The site on this target, a single cache domain-containing protein from Bacillota, posed a problem of mixed chemistry. Its helices present leucines, aromatic rings and small residues interspersed with acidic and basic side chains, so a binder has to cover the nonpolar surface while accommodating the polar groups around it.

Target sequence: MKDELVDSTYLRLKACATSVEQYFTWDIREDILEKDDISYQFIDSLQDEHIEQTLFMEDERFITSIVDKDGNRAEGTKADPQIWETVRAGNDYETDGVEIQGEEYYVYYMPVCSDDGEILGMAFAGERESIVQDAISDMLRSLVLRSVKRMQPATRK

Starting binder sequence: KRRAERLKKHAEEFAKNMEELLEEFIEVFSEYTKDEELREKMINNFLEIIFELLEVFFSLLFPYLSKAE

Backbone model:
């Protein structure tokens, strides 16, 4: 049950990272990628859902929703070399416990490709580990409470 | 023409990717969860993010689609 809830988290993050890849692939392939208001409107679009999003050029954060302790976007910072090595080889990368700007995240990374299939960077989505764990705990608590209620209705027969 | 073709392909790829993710979600979770209410919450939570992504993507893509014609 908990493993299913964790898998659900990765699938949600995969969907979010896919949207980053699909949105910016267009700008990259048209050679119009800019750090402009529309790019930031997109990259910040899931803040209410507590999901951070980033476009990497190679291993470097280029457009990101993640901010440092001063409130500045963490652009110019780099992903763990192991992550870039995996994604550069054409593989998605998902794990937990990744530290970014002092917080630990559940993460999903995938390749961003040129028209010719060259891997230029990564698309990323992440959610803070505390928020994921709290959501999982809430769902598990709700299951326990409903299981108790189902046992009560069973006495009617 | 070429730009219009690329914009159309981009939208088709996004829709295909979202469909594949939804199929993956259904496949993983339809048989593992016995609690109907928890399954419904998980499905609704996933659909909510899918619909949010579709809304954001197409609202920001729309100017490009209109220009491609």
């Amino acid at each position: 049950m908990k493993d299913e809830l964790v898998d659900s988290t990765y699938l949600r993050l995969k969907a979010c990272a896919t949207s980053v890849e699909q949105y910016f692939t267009w700008d990259i392939r048209e050679d119009i990628l800019e750090k402009d208001d529309i790019s930031y409107q997109f990259i910040d679009s899931l803040q209410d859902e507590h999901i951070e999003q980033t476009l990497f050029m190679e291993d470097e954060r280029f457009i990101t929703s993640i901010v440092d302790k001063d409130g500045n976007r963490a652009e110019g910072t780099k992903a763990d070399p192991q992550i870039w090595e995996t994604v550069r080889a054409g593989n998605d990368y998902e794990t937990d416990g990744v530290e970014i700007q002092g917080e630990e995240y559940y993460v999903y990374y995938m390749p961003v490709c040129s028209d010719d299939g060259e891997i230029l960077g990564m698309a990323f989505a992440g959610e803070r580990e505390s928020i994921v764990q709290d959501a999982i705990s809430d769902m598990l608590r709700s299951l326990v409470l409903r299981s108790v209620k189902r046992m009560q209705p069973a006495t009617r027969k | 023409k070429r730009r219009a073709e690329r914009l159309k392909k981009h939208a088709e790829e996004f829709a295909k990717n979202m469909e594949e993710l939804l199929e993956e979600f259904i496949e993983v979770f339809s048989e593992y969860t016995k609690d109907e209410e928890l399954r419904e919450k998980m499905i609704n939570n996933f659909l909510e993010i899918i619909f949010e992504l579709l809304e954001v993507f197409f609202s920001l893509l729309f100017p490009y689609l209109s220009k491609a014609e």

The binder was a 69-residue minibinder with two helices joined by a loop. Every structure and outcome here is a computed prediction, not an experimental measurement. Each design was built on, and compared with, the current lead, initially the starting binder.

## Design 1: the connecting loop

T33V was predicted to be neutral. The loop threonine had only grazed target M1 and E4, and valine, similar in shape but lacking the hydroxyl, rested against M1. That small nonpolar contact brought no net benefit, and the change was not kept.

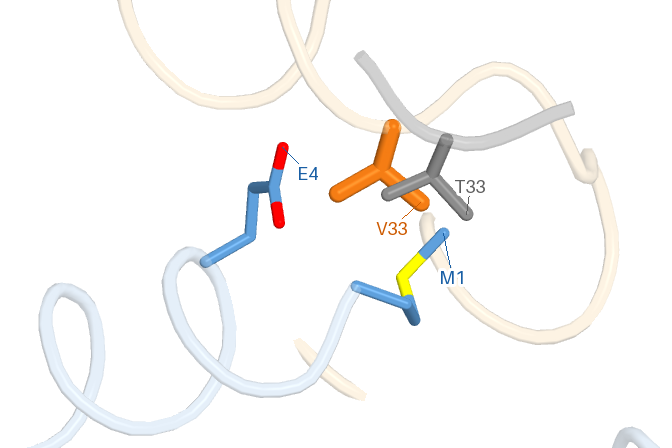
T33V near target M1 and E4, with the old side chain gray, the new one orange and target residues blue. Each close-up shows one of several predicted models, with close polar atoms joined by dashes; the discussion ignores those that don't recur across predictions.

## Design 2: the middle of helix 2

E52L+L53H was disfavored by the calculation and dropped. Binder E52 had sat near the like charge of target E49, while L53 lay against target A15, C16, S19 and L46. The variant could not be placed reliably, so its contacts are unknown. A polar histidine may suit that largely nonpolar patch poorly, but the changes were not separated.

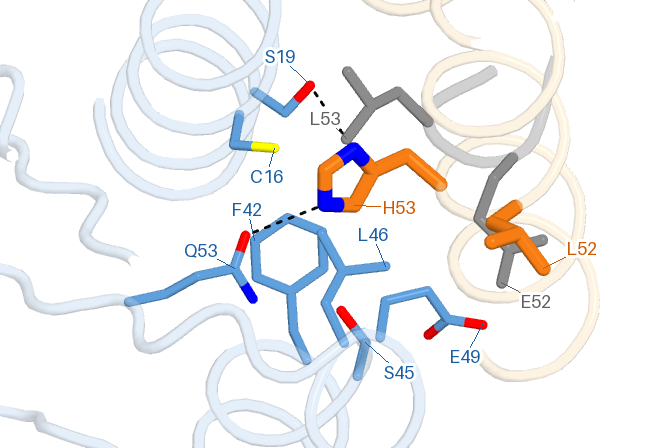
E52L+L53H, with target residues including C16, S19, L46 and E49.

## Design 3: the start of helix 2

E37D left predicted affinity essentially unchanged. Glutamate had formed a salt bridge with target R146, and the shorter aspartate paired with both R146 and R150. Either acid apparently served beside these arginines, and E37 stayed.

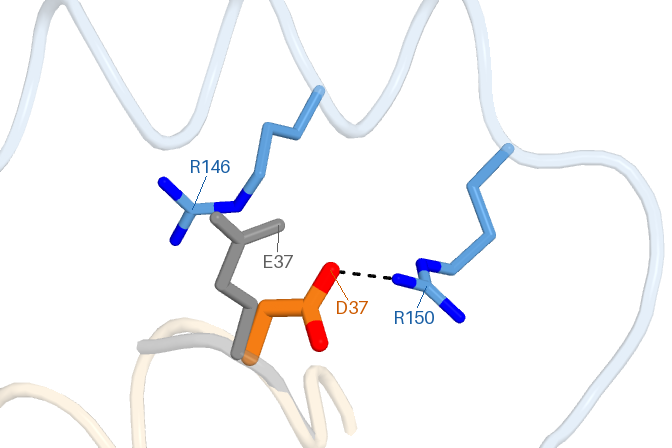
E37D beside target R146 and R150.

## Design 4: helix 1 and the loop

With F29L+D35H, predicted affinity decreased. Binder F29 had covered target E4, D7, S8 and L11, and D35 had touched L143 and paired with R146. The modelled pose was too uncertain to interpret. Losing the ring, the charge or both could be responsible, and neither change was retained.

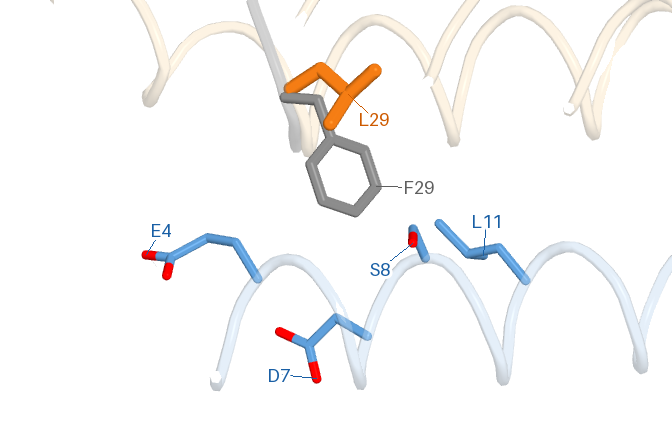
F29L with target E4, D7, S8 and L11.

## Design 5: position 17

N17S was predicted to stabilize the complex. Asparagine had only brushed target Q22, whereas the smaller serine hydrogen-bonded to it, although binder L60 lost contact with target Y23. This design became the current lead.

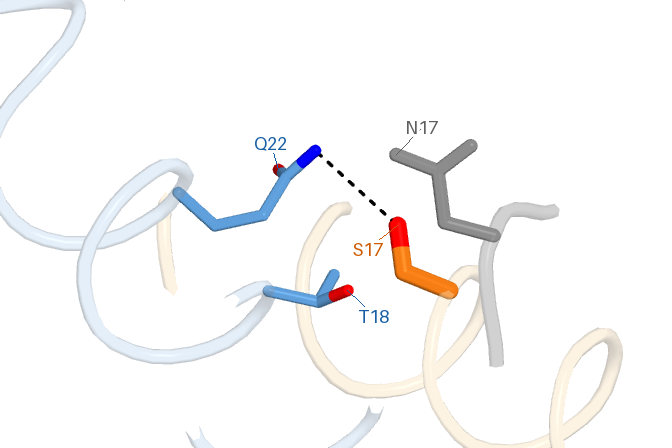
N17S near target T18 and Q22.

## Design 6: position 28

V28F was computed to be unfavorable and was discarded. Valine had touched target L11, and phenylalanine reached both L11 and D7, but the neighboring binder F29 lost its contacts with E4 and D7. The added ring may have competed for surface that was already covered.

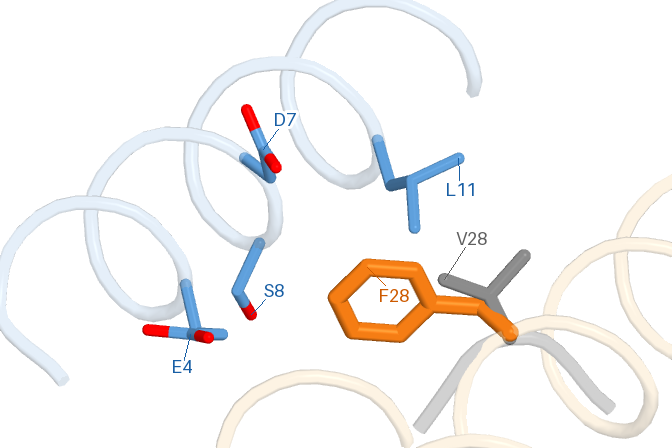
V28F with target E4, D7, S8 and L11.

## Design 7: position 17 again

For S17T, the calculation showed no real preference, so serine remained. Threonine only skimmed target T18 and Q22, without serine's hydrogen bond. That bond is therefore unlikely to explain the earlier gain by itself; replacing asparagine with a more compact residue may have mattered more.

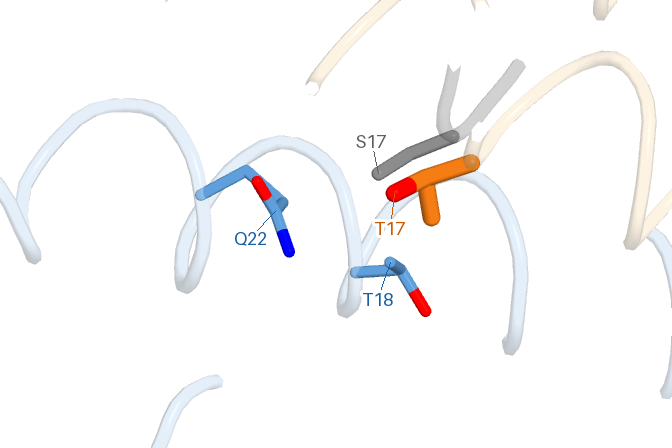
S17T near target T18 and Q22.

## Design 8: position 49

I49F increased predicted affinity by a large margin. In the current lead, this helix 2 isoleucine had contacted target C16 and E49. Phenylalanine kept C16 and reached R12 and I51, plausibly filling the space between them better and laying its ring along the arginine. Farther away, binder R3 gained contact with target W26 and a salt bridge to E30, while binder F29 lost D7 and L11. The change was carried forward.

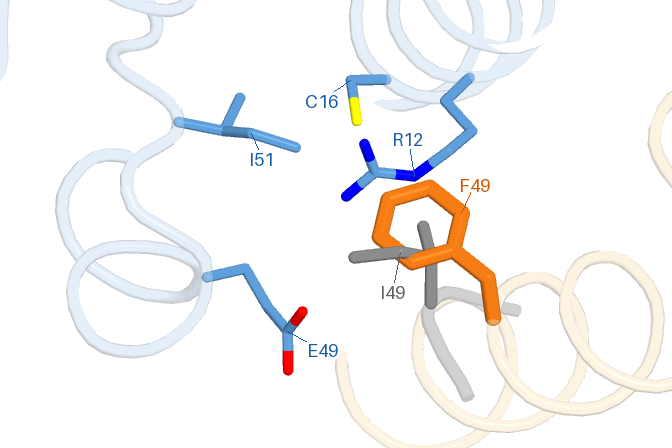
I49F among target R12, C16, E49 and I51.

## Design 9: the end of helix 2

Y64G was predicted to be deleterious. Tyrosine had lain against target D27 and I32 and hydrogen-bonded to D27. Glycine made no lasting contact, and the salt bridge from binder R3 to target E30 disappeared. Both lost packing and glycine's tendency to loosen helices could have contributed, and Y64 was retained.

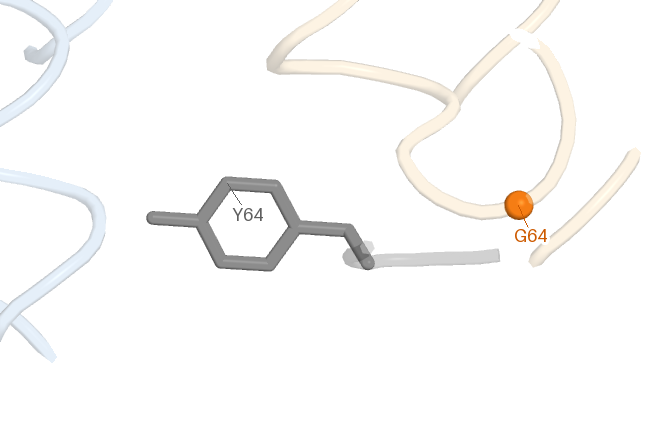
Y64G, with the old binder laid onto the new pose and no target residue close enough to draw.

## Design 10: one change in each helix

H10M+L53N was strongly disfavored by the calculation, which found no trustworthy pose. Binder H10 had hydrogen-bonded to the backbone of target Q22 and touched W26, while L53 had covered A15, C16 and L46. Methionine cannot supply that side-chain hydrogen bond, and asparagine is costly to bury against nonpolar groups. Either could explain the result, and both were dropped.

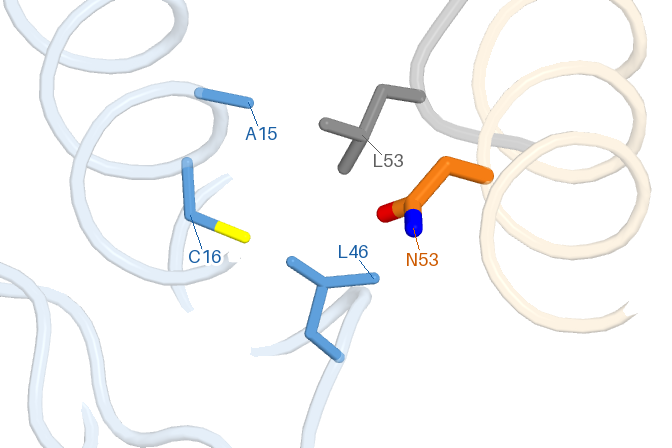
L53N with target A15, C16 and L46.

## Design 11: positions 25 and 64

F25Y+Y64G was predicted to destabilize the complex. Tyrosine 25 preserved phenylalanine's packing against target S8 and L11 and added a hydrogen bond to S8, while glycine 64 again gave up D27 and I32. Y64G was unfavorable alone, so this result said little about F25Y. The current lead stood.

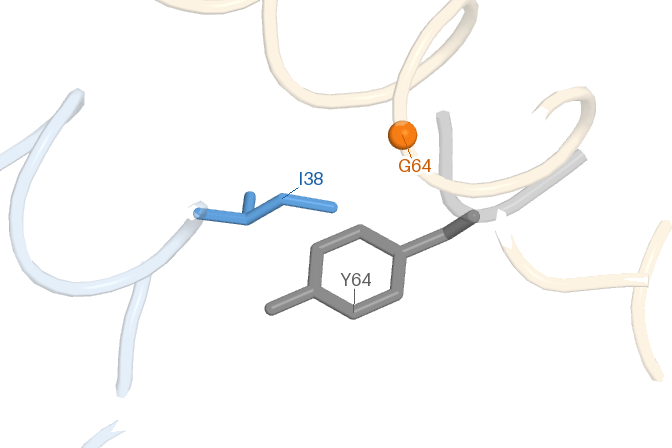
Y64G near target I38, with the old binder laid onto the new pose.

## Design 12: positions 25 and 32

F25Y+Y32K was favored by the calculation and became the current lead. Binder Y25 again hydrogen-bonded to target S8. At the end of helix 1, lysine kept the old tyrosine's contact with target E4 and added a salt bridge to D7, matching this acidic patch. Neither change was tried alone, so the credit belongs to the pair. Binder Y64 lost its hydrogen bond to target D27, suggesting that bond was dispensable.

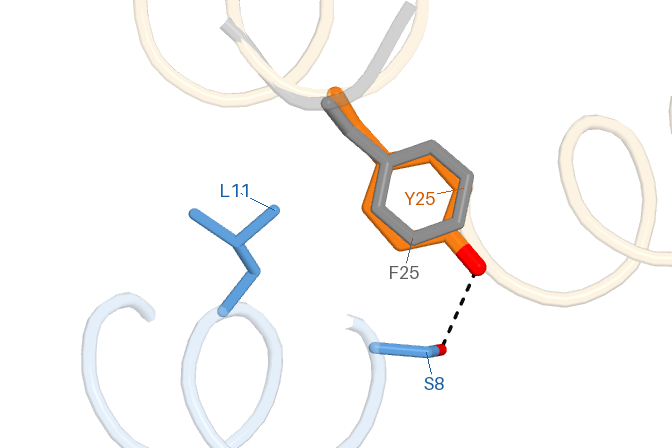
F25Y beside target S8 and L11.

## Design 13: position 28 in a new background

Predicted affinity decreased with V28F here too, and valine stayed. It now had no persistent target contact, whereas phenylalanine touched D7. Binder R3 lost some packing against target E30, but the contacts do not clearly explain the penalty.

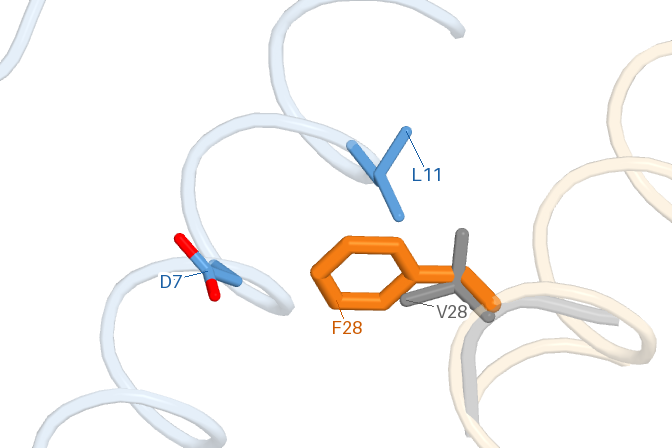
V28F near target D7 and L11.

## Design 14: positions 28 and 63

V28F+P63L was computed to be highly unfavorable and was set aside. Binder F28 again touched target D7, and L63 settled against I38, which proline had scarcely reached. Meanwhile, binder R3 lost both W26 and E30. The penalty exceeded that of V28F alone, suggesting an added cost from P63L in this background, perhaps because removing proline reshaped the end of helix 2.

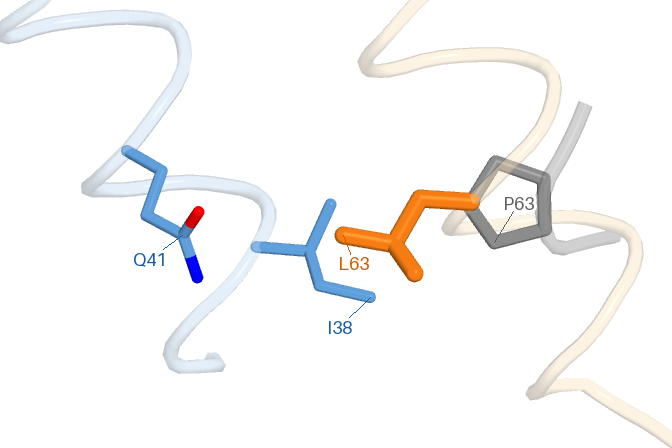
P63L near target I38 and Q41.

## Design 15: positions 52 and 53

E52L+L53N was predicted to be deleterious and was not adopted. Leucine 52 removed the like-charge pairing with target E49 and lay against L46 and E49. Asparagine 53 hydrogen-bonded to target S19 but gave up leucine's packing on A15, C16 and L46. That lost packing is a plausible cause, although L53 was never changed alone.

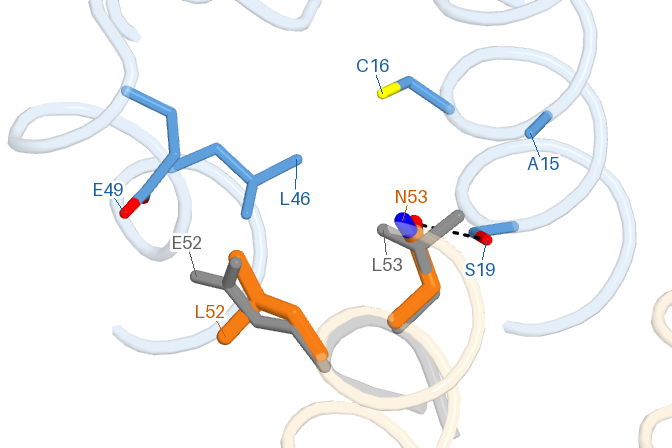
E52L+L53N with target A15, C16, S19, L46 and E49.

## Design 16: the loop and helix 2

D35G+F57L sharply decreased predicted affinity. Glycine lost aspartate's salt bridge to target R146, and leucine contacted F42 instead of Q22 and Y23, where the phenylalanine had rested. Binder R3 moved from target W26 and E30 to D36 and I38, suggesting a shifted pose. The individual effects could not be distinguished, and neither change was kept.

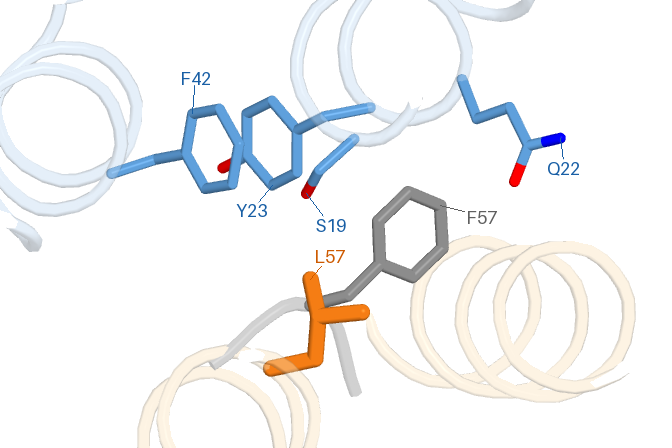
F57L with target S19, Q22, Y23 and F42.

## What the predictions favor

The best binder was design 12, carrying N17S+F25Y+Y32K+I49F. The calculation favored it far above the start and modelled its interface with confidence.

Final binder sequence: KRRAERLKKHAEEFAKSMEELLEEYIEVFSEKTKDEELREKMINNFLEFIFELLEVFFSLLFPYLSKAE

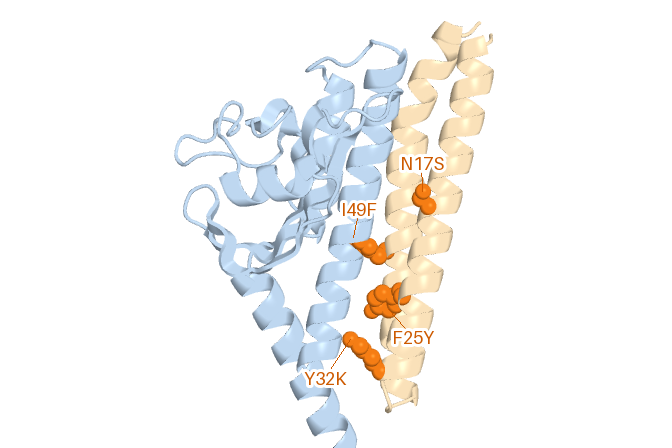
The final complex, with the target pale blue, the binder pale orange and the changed side chains as orange spheres.

The predictions favor a nonpolar face on binder helix 2, most clearly an aromatic ring at position 49 against target R12, C16 and I51. Beside it, the final model places binder L53 on A15, C16 and L46, F57 on Q22 and Y23, and Y64 on I32 and I38. On helix 1, the calculation favors serine or threonine at 17 near target Q22, and Y25 together with K32, facing S8 and D7. Binder H10 and F29 also sit in the interface, though neither was tested alone.

Complementary charges complete the modelled interface: binder R3 and R6 meet target E30, E24 meets K14, and D35 and either acid at 37 meet R146. The predictions argue against phenylalanine at 28 and glycine at 64 and, less directly, against polar residues at 53, leucine at 63, or combined changes that strip away an aromatic ring and an acid.